Researcher: The target is an RNA 2',3'-cyclic phosphodiesterase from Alicyclobacillus, possibly just one domain of it: MTAVARLFIGVELDAAAKETLRRWQDRLRAWGVTARWTRAPLLHMTVLFLGEVPETDVDAVAAASTYMLAEEQAVVLTVDRLGMFWRNRILWAGTPPACAAEFARVHHRLAAGLRADLGLVIDDRPFQAHITLARDLHRPFPTDWLRHPGFPDAGFCMPVNALALFASERPAGQVVHRALVRLPFGRSAGRC

The starting nanobody, numbered sequentially along its chain, is: QVQLVESGGGSVQPGESLRLSCQASGRRRIPYAMAWYRQAPGKQRELVARISFVGDAVYGDSAWGRFTISRDNTRNTVYLQMTSLNVEDTAVYYCNGKIGKRVGTGDEDDYWGRGTQVTVSS

Predicted starting complex, target first:
Amino acid sequence: MTAVARLFIGVELDAAAKETLRRWQDRLRAWGVTARWTRAPLLHMTVLFLGEVPETDVDAVAAASTYMLAEEQAVVLTVDRLGMFWRNRILWAGTPPACAAEFARVHHRLAAGLRADLGLVIDDRPFQAHITLARDLHRPFPTDWLRHPGFPDAGFCMPVNALALFASERPAGQVVHRALVRLPFGRSAGRC
Amino acid sequence: QVQLVESGGGSVQPGESLRLSCQASGRRRIPYAMAWYRQAPGKQRELVARISFVGDAVYGDSAWGRFTISRDNTRNTVYLQMTSLNVEDTAVYYCNGKIGKRVGTGDEDDYWGRGTQVTVSS
């Protein structure tokens, strides 16, 4: 009887960031990469996947997450590389190690707090900062193509002053990520 | 453990306004739902207004159209703006907060403030 929401906490990308990633996707496609490309509205970076949560508990998750971030320093998202999870056939845009470490800190803070305060069962696999660009990747590709002279843009930088709590839904079989509530950091990010 | 502290009560004349505040404190937990209840002498406690963490509000019959509940999640504070007060609004106003114990169990704790007196008299 209890309806559930499939939840994750993540970064909403601004229009400039999405446009950069769209140009990356177009170039990879033109260079022969065959995959199922992520539509622009779905481009995001997951910080913490929560799985299925009863809809009646979504407010409690939002409140606890806000509490965890209230003393946290916001992060600047830098995206400057390509990669793949070949076993999963996922092509992604990635961050430098220092940026990945900042988001890993936030990931661990949220996971620890939500486990302790709400008893959520949260996957303990290592956090890997990435933005999925495509799925069902047919063949491996050279990730150093980002440095090729014909590749557009070297990436982007975006201050992240808030995360969002998302519900992942499949109306009529198509995925939609609906932002339920904004989760601000206690202190603003620096500039790029 | 969460503590709720009300403020803003007092004596006013009919037609005047008051703003009640309730601040939740507690290091580990934030109430996901907060509410105002009131109890006049000789009457049962009644819901005045309730607000979810995302800001959805529900009003009791006595508050409809005259009172507004709001919350500031950065200060962990809920407010009740009361306008067009009349003598029937005289009561002790209590802040209530709900904290879930565990997701999926339906268990939750209610927390109550000590109350703040509102008196409306000529």

Modeller: All structures and binding changes here are computational predictions, not measurements.

Researcher: What happens when Val103, in the nanobody's CDR3, becomes Lys?

Modeller: Val103 to Lys is predicted to destabilize the complex. The valine rests against the target's Pro54, Asp57, Leu118 and Leu120, and its backbone hydrogen-bonds to that of Leu118. A long, charged side chain probably suits this largely hydrophobic spot poorly, but the mutant's binding position is too uncertain to say what the lysine touches. The starting design remains the parent sequence.

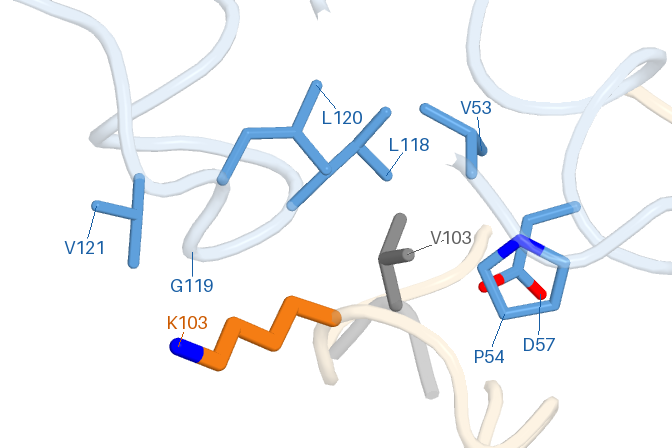
Val103 to Lys near the target's Pro54, Asp57, Leu118 and Leu120, with the old side chain gray, the new one orange and target residues blue. Here and below, any dashes link polar atoms that lie close in one sampled model; a bond that most other predictions lack is treated as absent in the text.

Researcher: And Gly100 to Arg, in the same loop?

Modeller: The modelled interface improves greatly. Glycine only grazes the target's Asp117 and Leu118, whereas arginine forms a salt bridge with Asp57, hydrogen-bonds to the backbone of Thr56 and lies against Ala60 and Leu118. It seems to fill unused space, its aliphatic stem meeting nonpolar residues and its positive tip an acidic one. The nanobody's Val54 also gains contact with the target's Asp59. Arg100 joins the parent sequence.

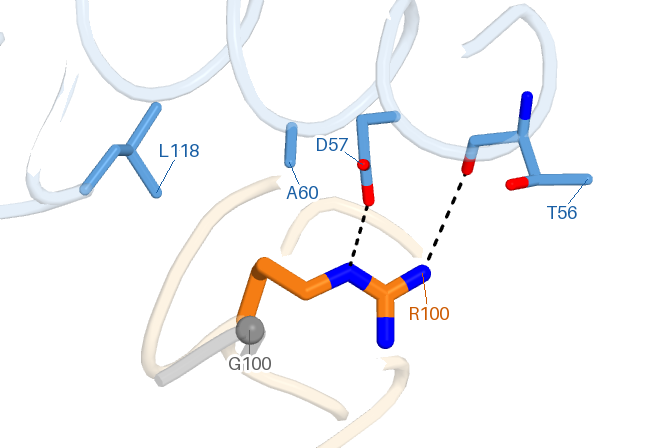
Gly100 to Arg, with the target's Thr56, Asp57, Ala60 and Leu118.

Researcher: Over in CDR2, what does Ser52 to Leu do?

Modeller: It is predicted to stabilize the complex. Serine hardly reaches the target's Asp59, on the helix that Arg100 also meets, while leucine packs against it. The nanobody's Val54 picks up the target's Leu180 as well. Even an acidic residue offers carbon atoms to pack against, so the gain plausibly comes from a closer fit. Leu52 is carried forward.

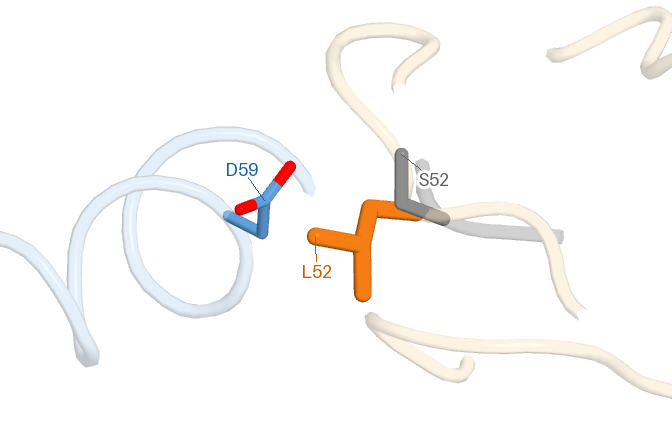
Ser52 to Leu, beside the target's Asp59.

Researcher: How about Lys101 to Arg, in CDR3?

Modeller: The modelled interface is essentially unchanged. Both side chains merely brush the target's Asp117 and Leu118, so one peripheral positive charge replaces another. A hydrogen bond appears between the backbone of the nanobody's Gly55 and the target's Asp59, without evident benefit. The parent sequence keeps Lys101.

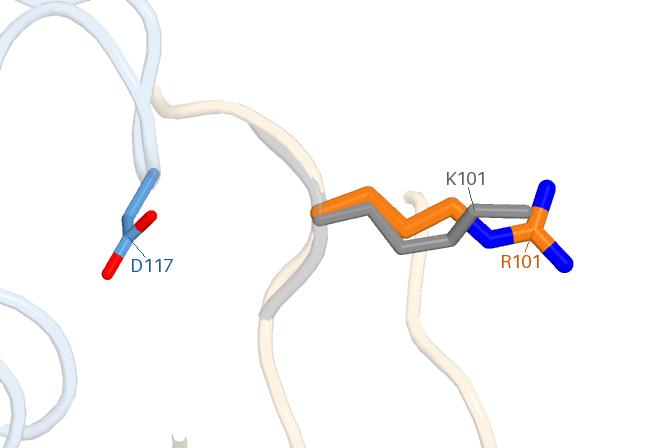
Lys101 to Arg, with the target's Asp117.

Researcher: What comes of Arg29 to Asn, in CDR1?

Modeller: The predicted stability of the complex stays about the same. Arginine lies against the target's Asp117 and forms a salt bridge with it, while asparagine only skims Tyr67. The nanobody's Arg27 also loses its backbone hydrogen bond to Tyr67. These contacts appear to be dispensable, perhaps because water competes well for exposed polar groups. The mutation is not adopted.

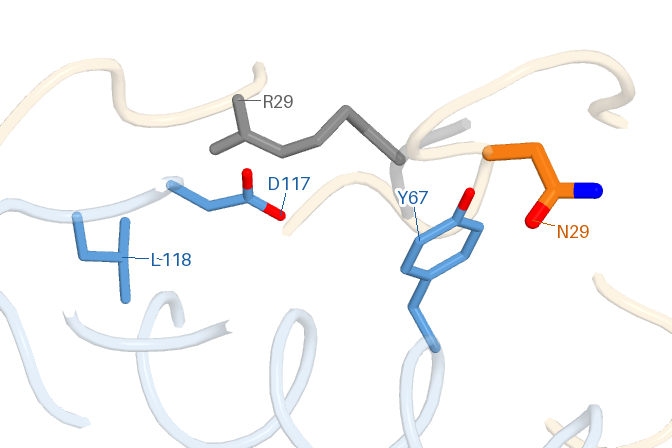
Arg29 to Asn, with the target's Tyr67, Asp117 and Leu118.

Researcher: Staying in CDR1, what about Tyr32 to Ser?

Modeller: Here the modelled interface deteriorates. Tyrosine and serine both contact the target's Asp59 and Ala60, so the contacts alone don't explain it. One possibility is that the broad ring covers the helix, or supports the nanobody's loops, in a way a small side chain cannot. Tyr32 stays.

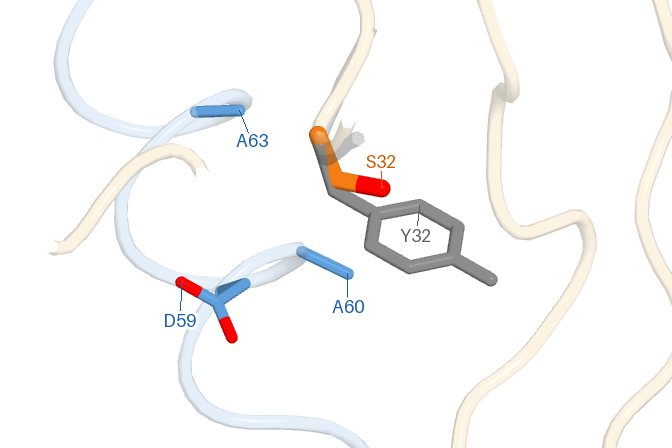
Tyr32 to Ser, with the target's Asp59, Ala60 and Ala63.

Researcher: How does Val54 to Tyr fare in CDR2?

Modeller: That mutation is predicted to destabilize the complex. Valine touches the target's Asp59 as well as the strand residues Leu180 and Val181. Tyrosine keeps the contact and backbone hydrogen bond with Asp59, but trades the strand for Val58. The ring may be too bulky to settle between helix and strand. The nanobody's Val103 regains contact with the target's Pro54, yet the parent sequence still does better and keeps its valine.

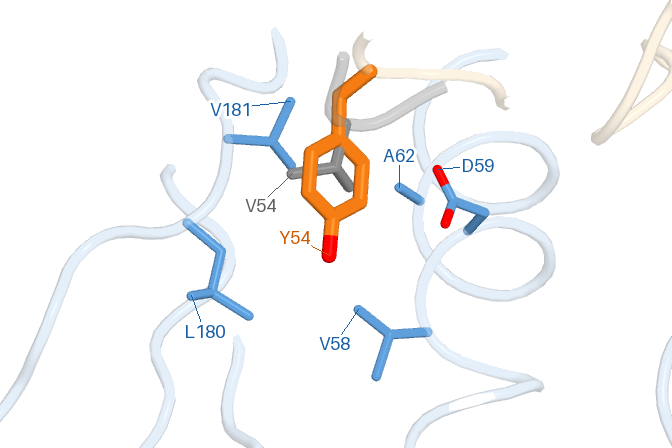
Val54 to Tyr, with the target's Val58, Asp59, Ala62, Leu180 and Val181.

Researcher: Suppose CDR1 takes Arg27 to Lys and Tyr32 to Leu together.

Modeller: The modelled interface deteriorates sharply. In the parent sequence, Arg27 has a backbone hydrogen bond to the target's Tyr67 and a salt bridge with Glu71, and Tyr32 covers Asp59 and Ala60. Neither replacement holds a lasting contact. The nanobody's Ile30 also lets go of the target's Ala63 and Thr66, and its Phe53 of Asp59, suggesting a wider loosening along the helix. Losing the ring fits the Ser32 result, but the two effects can't be separated. Both mutations are dropped.

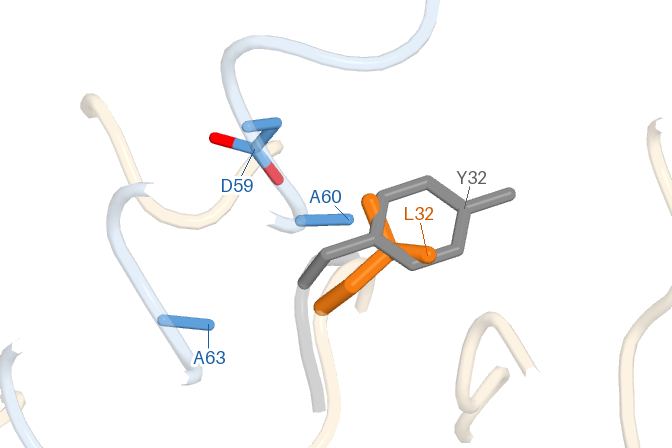
Tyr32 to Leu, with the target's Asp59, Ala60 and Ala63.

Researcher: What about Arg27 to Tyr in CDR1, paired with Val103 to Asn in CDR3?

Modeller: Together they are predicted to destabilize the complex severely. Tyr27 gives up the links to the target's Tyr67 and Glu71. Asn103 loses the packing against Asp57, Leu118 and Leu120 and the backbone bond to Leu118, and neighbouring Gly104 loses its hydrogen bond to Asp57. The nanobody's Arg28 now meets the target's Tyr67 and Glu71, and its Arg102 pairs with Asp117, but these don't compensate. A polar residue at 103 is a plausible cause, given the lysine result, though Tyr27 may contribute. Neither is kept.

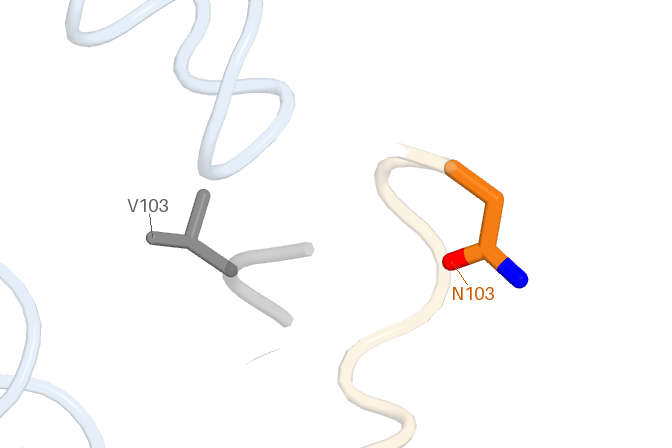
Val103 to Asn, with the old nanobody laid onto the new pose.

Researcher: And Val103 to Ile on its own?

Modeller: The modelled interface holds about level. Isoleucine preserves the packing against the target's Asp57, Leu118 and Leu120, along with the backbone bond to Leu118, although the nanobody's Val54 loses touch with Leu180. Both side chains are branched and hydrophobic, which seems to be what this spot favors, and the extra carbon brings no clear gain. The parent sequence retains Val103.

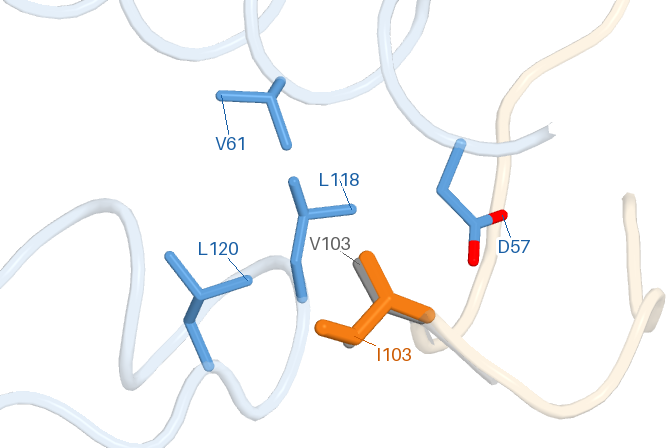
Val103 to Ile, with the target's Asp57, Val61, Leu118 and Leu120.

Researcher: Back in CDR1, what does Tyr32 to Phe give?

Modeller: It is predicted to leave the complex about as stable as before. Phenylalanine sits against the target's Asp59 and Ala60 just as tyrosine does. Set beside the serine mutant, this suggests that the ring matters and the hydroxyl adds little. Tyr32 remains in place.

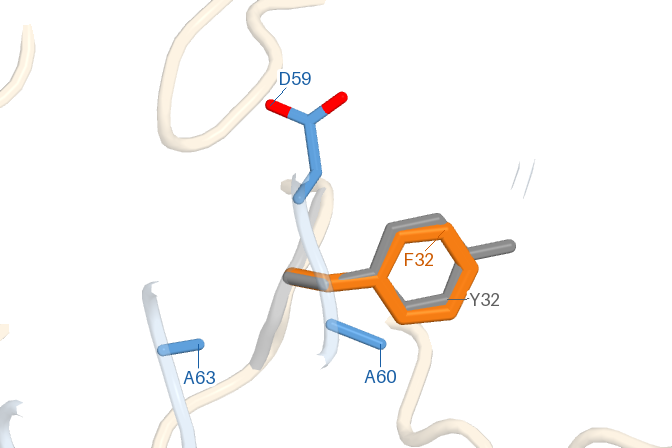
Tyr32 to Phe, with the target's Asp59, Ala60 and Ala63.

Researcher: How does Arg27 to Leu behave, in the same loop?

Modeller: There is no appreciable change in the modelled interface. Leucine makes only glancing contact with the target's Tyr67, giving up both the backbone hydrogen bond and the Glu71 salt bridge. Arginine therefore seems unnecessary here. That points toward positions 32 and 103 in the two double mutants, although lysine and tyrosine at 27 never appear alone. The parent sequence stays as it is.

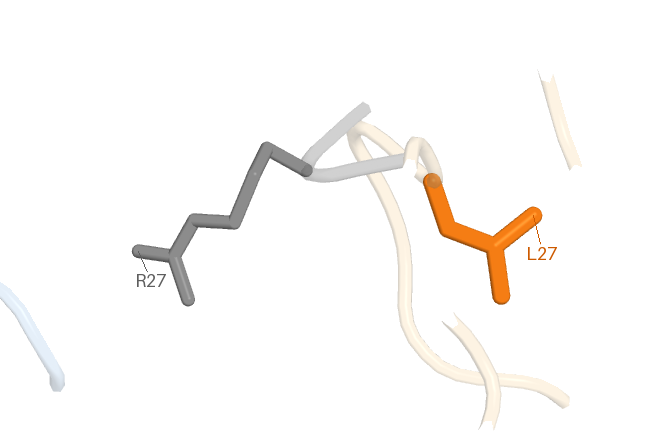
Arg27 to Leu, with the old nanobody laid onto the new pose.

Researcher: What happens with Arg29 to Lys in CDR1 plus Val54 to Leu in CDR2?

Modeller: The pair is predicted to stabilize the complex. Lys29 loses the salt bridge to the target's Asp117 and only brushes that residue and Tyr67. Leu54 keeps the backbone hydrogen bond to Asp59 and the packing against Asp59 and Val181, while exchanging Leu180 for Ala62. A somewhat longer aliphatic side chain may fit between helix and strand where tyrosine's ring does not, but neither mutation is isolated, so the credit belongs to the pair. Both enter the parent sequence.

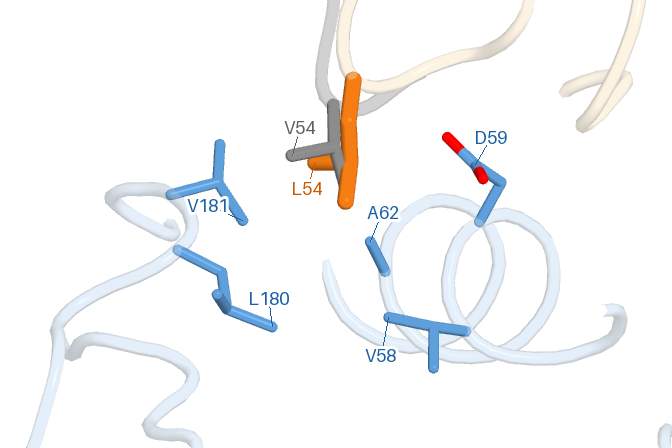
Val54 to Leu, with the target's Val58, Asp59, Ala62, Leu180 and Val181.

Researcher: And Ala57 to Thr in CDR2, along with Lys101 to Arg in CDR3?

Modeller: The modelled interface neither improves nor deteriorates noticeably. The nanobody's position 57 has no consistent contact as either alanine or threonine, and position 101 again just grazes the target's Asp117 and Leu118. The nanobody's Arg27 regains a salt bridge with Glu71, to no apparent advantage. Both mutated sites seem too peripheral for these swaps to matter, and neither is carried forward.

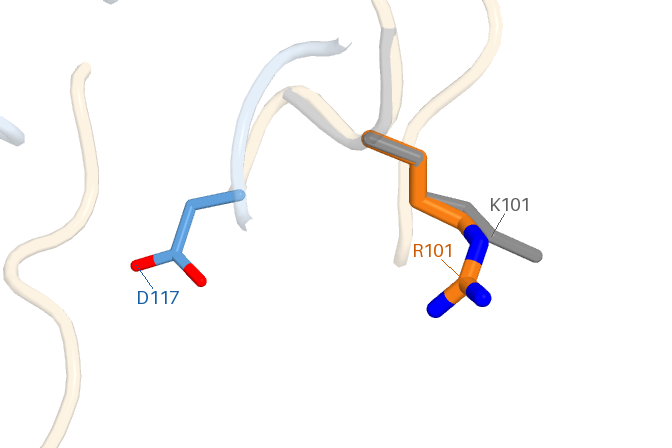
Lys101 to Arg, alongside the target's Asp117.

Researcher: What about Leu52 to Gly in CDR2 with Arg100 to Ser in CDR3?

Modeller: A large destabilization of the complex is predicted. Gly52 scarcely reaches the target's Asp59, which leucine packs against. Ser100 has no stable contact, losing the Asp57 salt bridge, the hydrogen bond to Thr56 and the packing against Ala60 and Leu118. Their shares are unknown, but the result agrees with the earlier gains from lengthening each side chain. The parent sequence keeps Leu52 and Arg100.

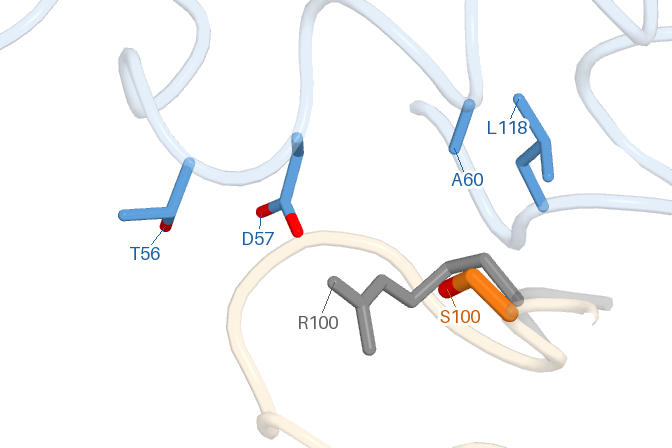
Arg100 to Ser, with the target's Thr56, Asp57, Ala60 and Leu118.

Researcher: Which design comes out best overall?

Modeller: The one combining Arg29 to Lys, Ser52 to Leu, Val54 to Leu and Gly100 to Arg. It is predicted to form a much more stable complex than the starting design, and its interface is modelled with confidence: QVQLVESGGGSVQPGESLRLSCQASGRRKIPYAMAWYRQAPGKQRELVARILFLGDAVYGDSAWGRFTISRDNTRNTVYLQMTSLNVEDTAVYYCNGKIRKRVGTGDEDDYWGRGTQVTVSS

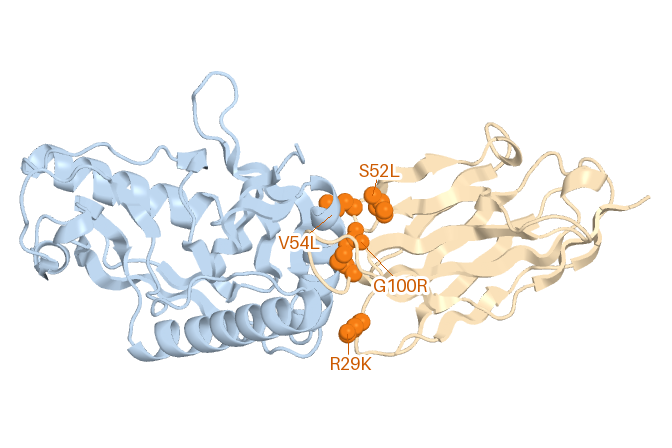
The whole final complex, with the target pale blue, the nanobody pale orange and the side chains that differ from the start as orange spheres.

Researcher: So what does this target want from a binder?

Modeller: The predictions favor close coverage of the target's helical stretch from Thr56 to Tyr67, extending to Leu118 and Leu120 and to Val181. In the nanobody's CDR3, they favor arginine at 100, reaching the target's Asp57 and Thr56, and valine or isoleucine at 103, with backbone hydrogen bonds from 103 and 104. In CDR2, they favor leucine at 52 and a modest aliphatic residue at 54, where leucine does best in the company of Lys29. Position 32 in CDR1 prefers an aromatic ring. Ile30 and Phe53 also lie along the helix, though no mutant probes them.

The salt bridges from the nanobody's positions 27 and 29 look optional, and the conservative swaps at 57 and 101 offer little. The predictions argue against charged or polar residues at 103, a bulky ring at 54, losing the ring at 32, and short side chains at 52 and 100.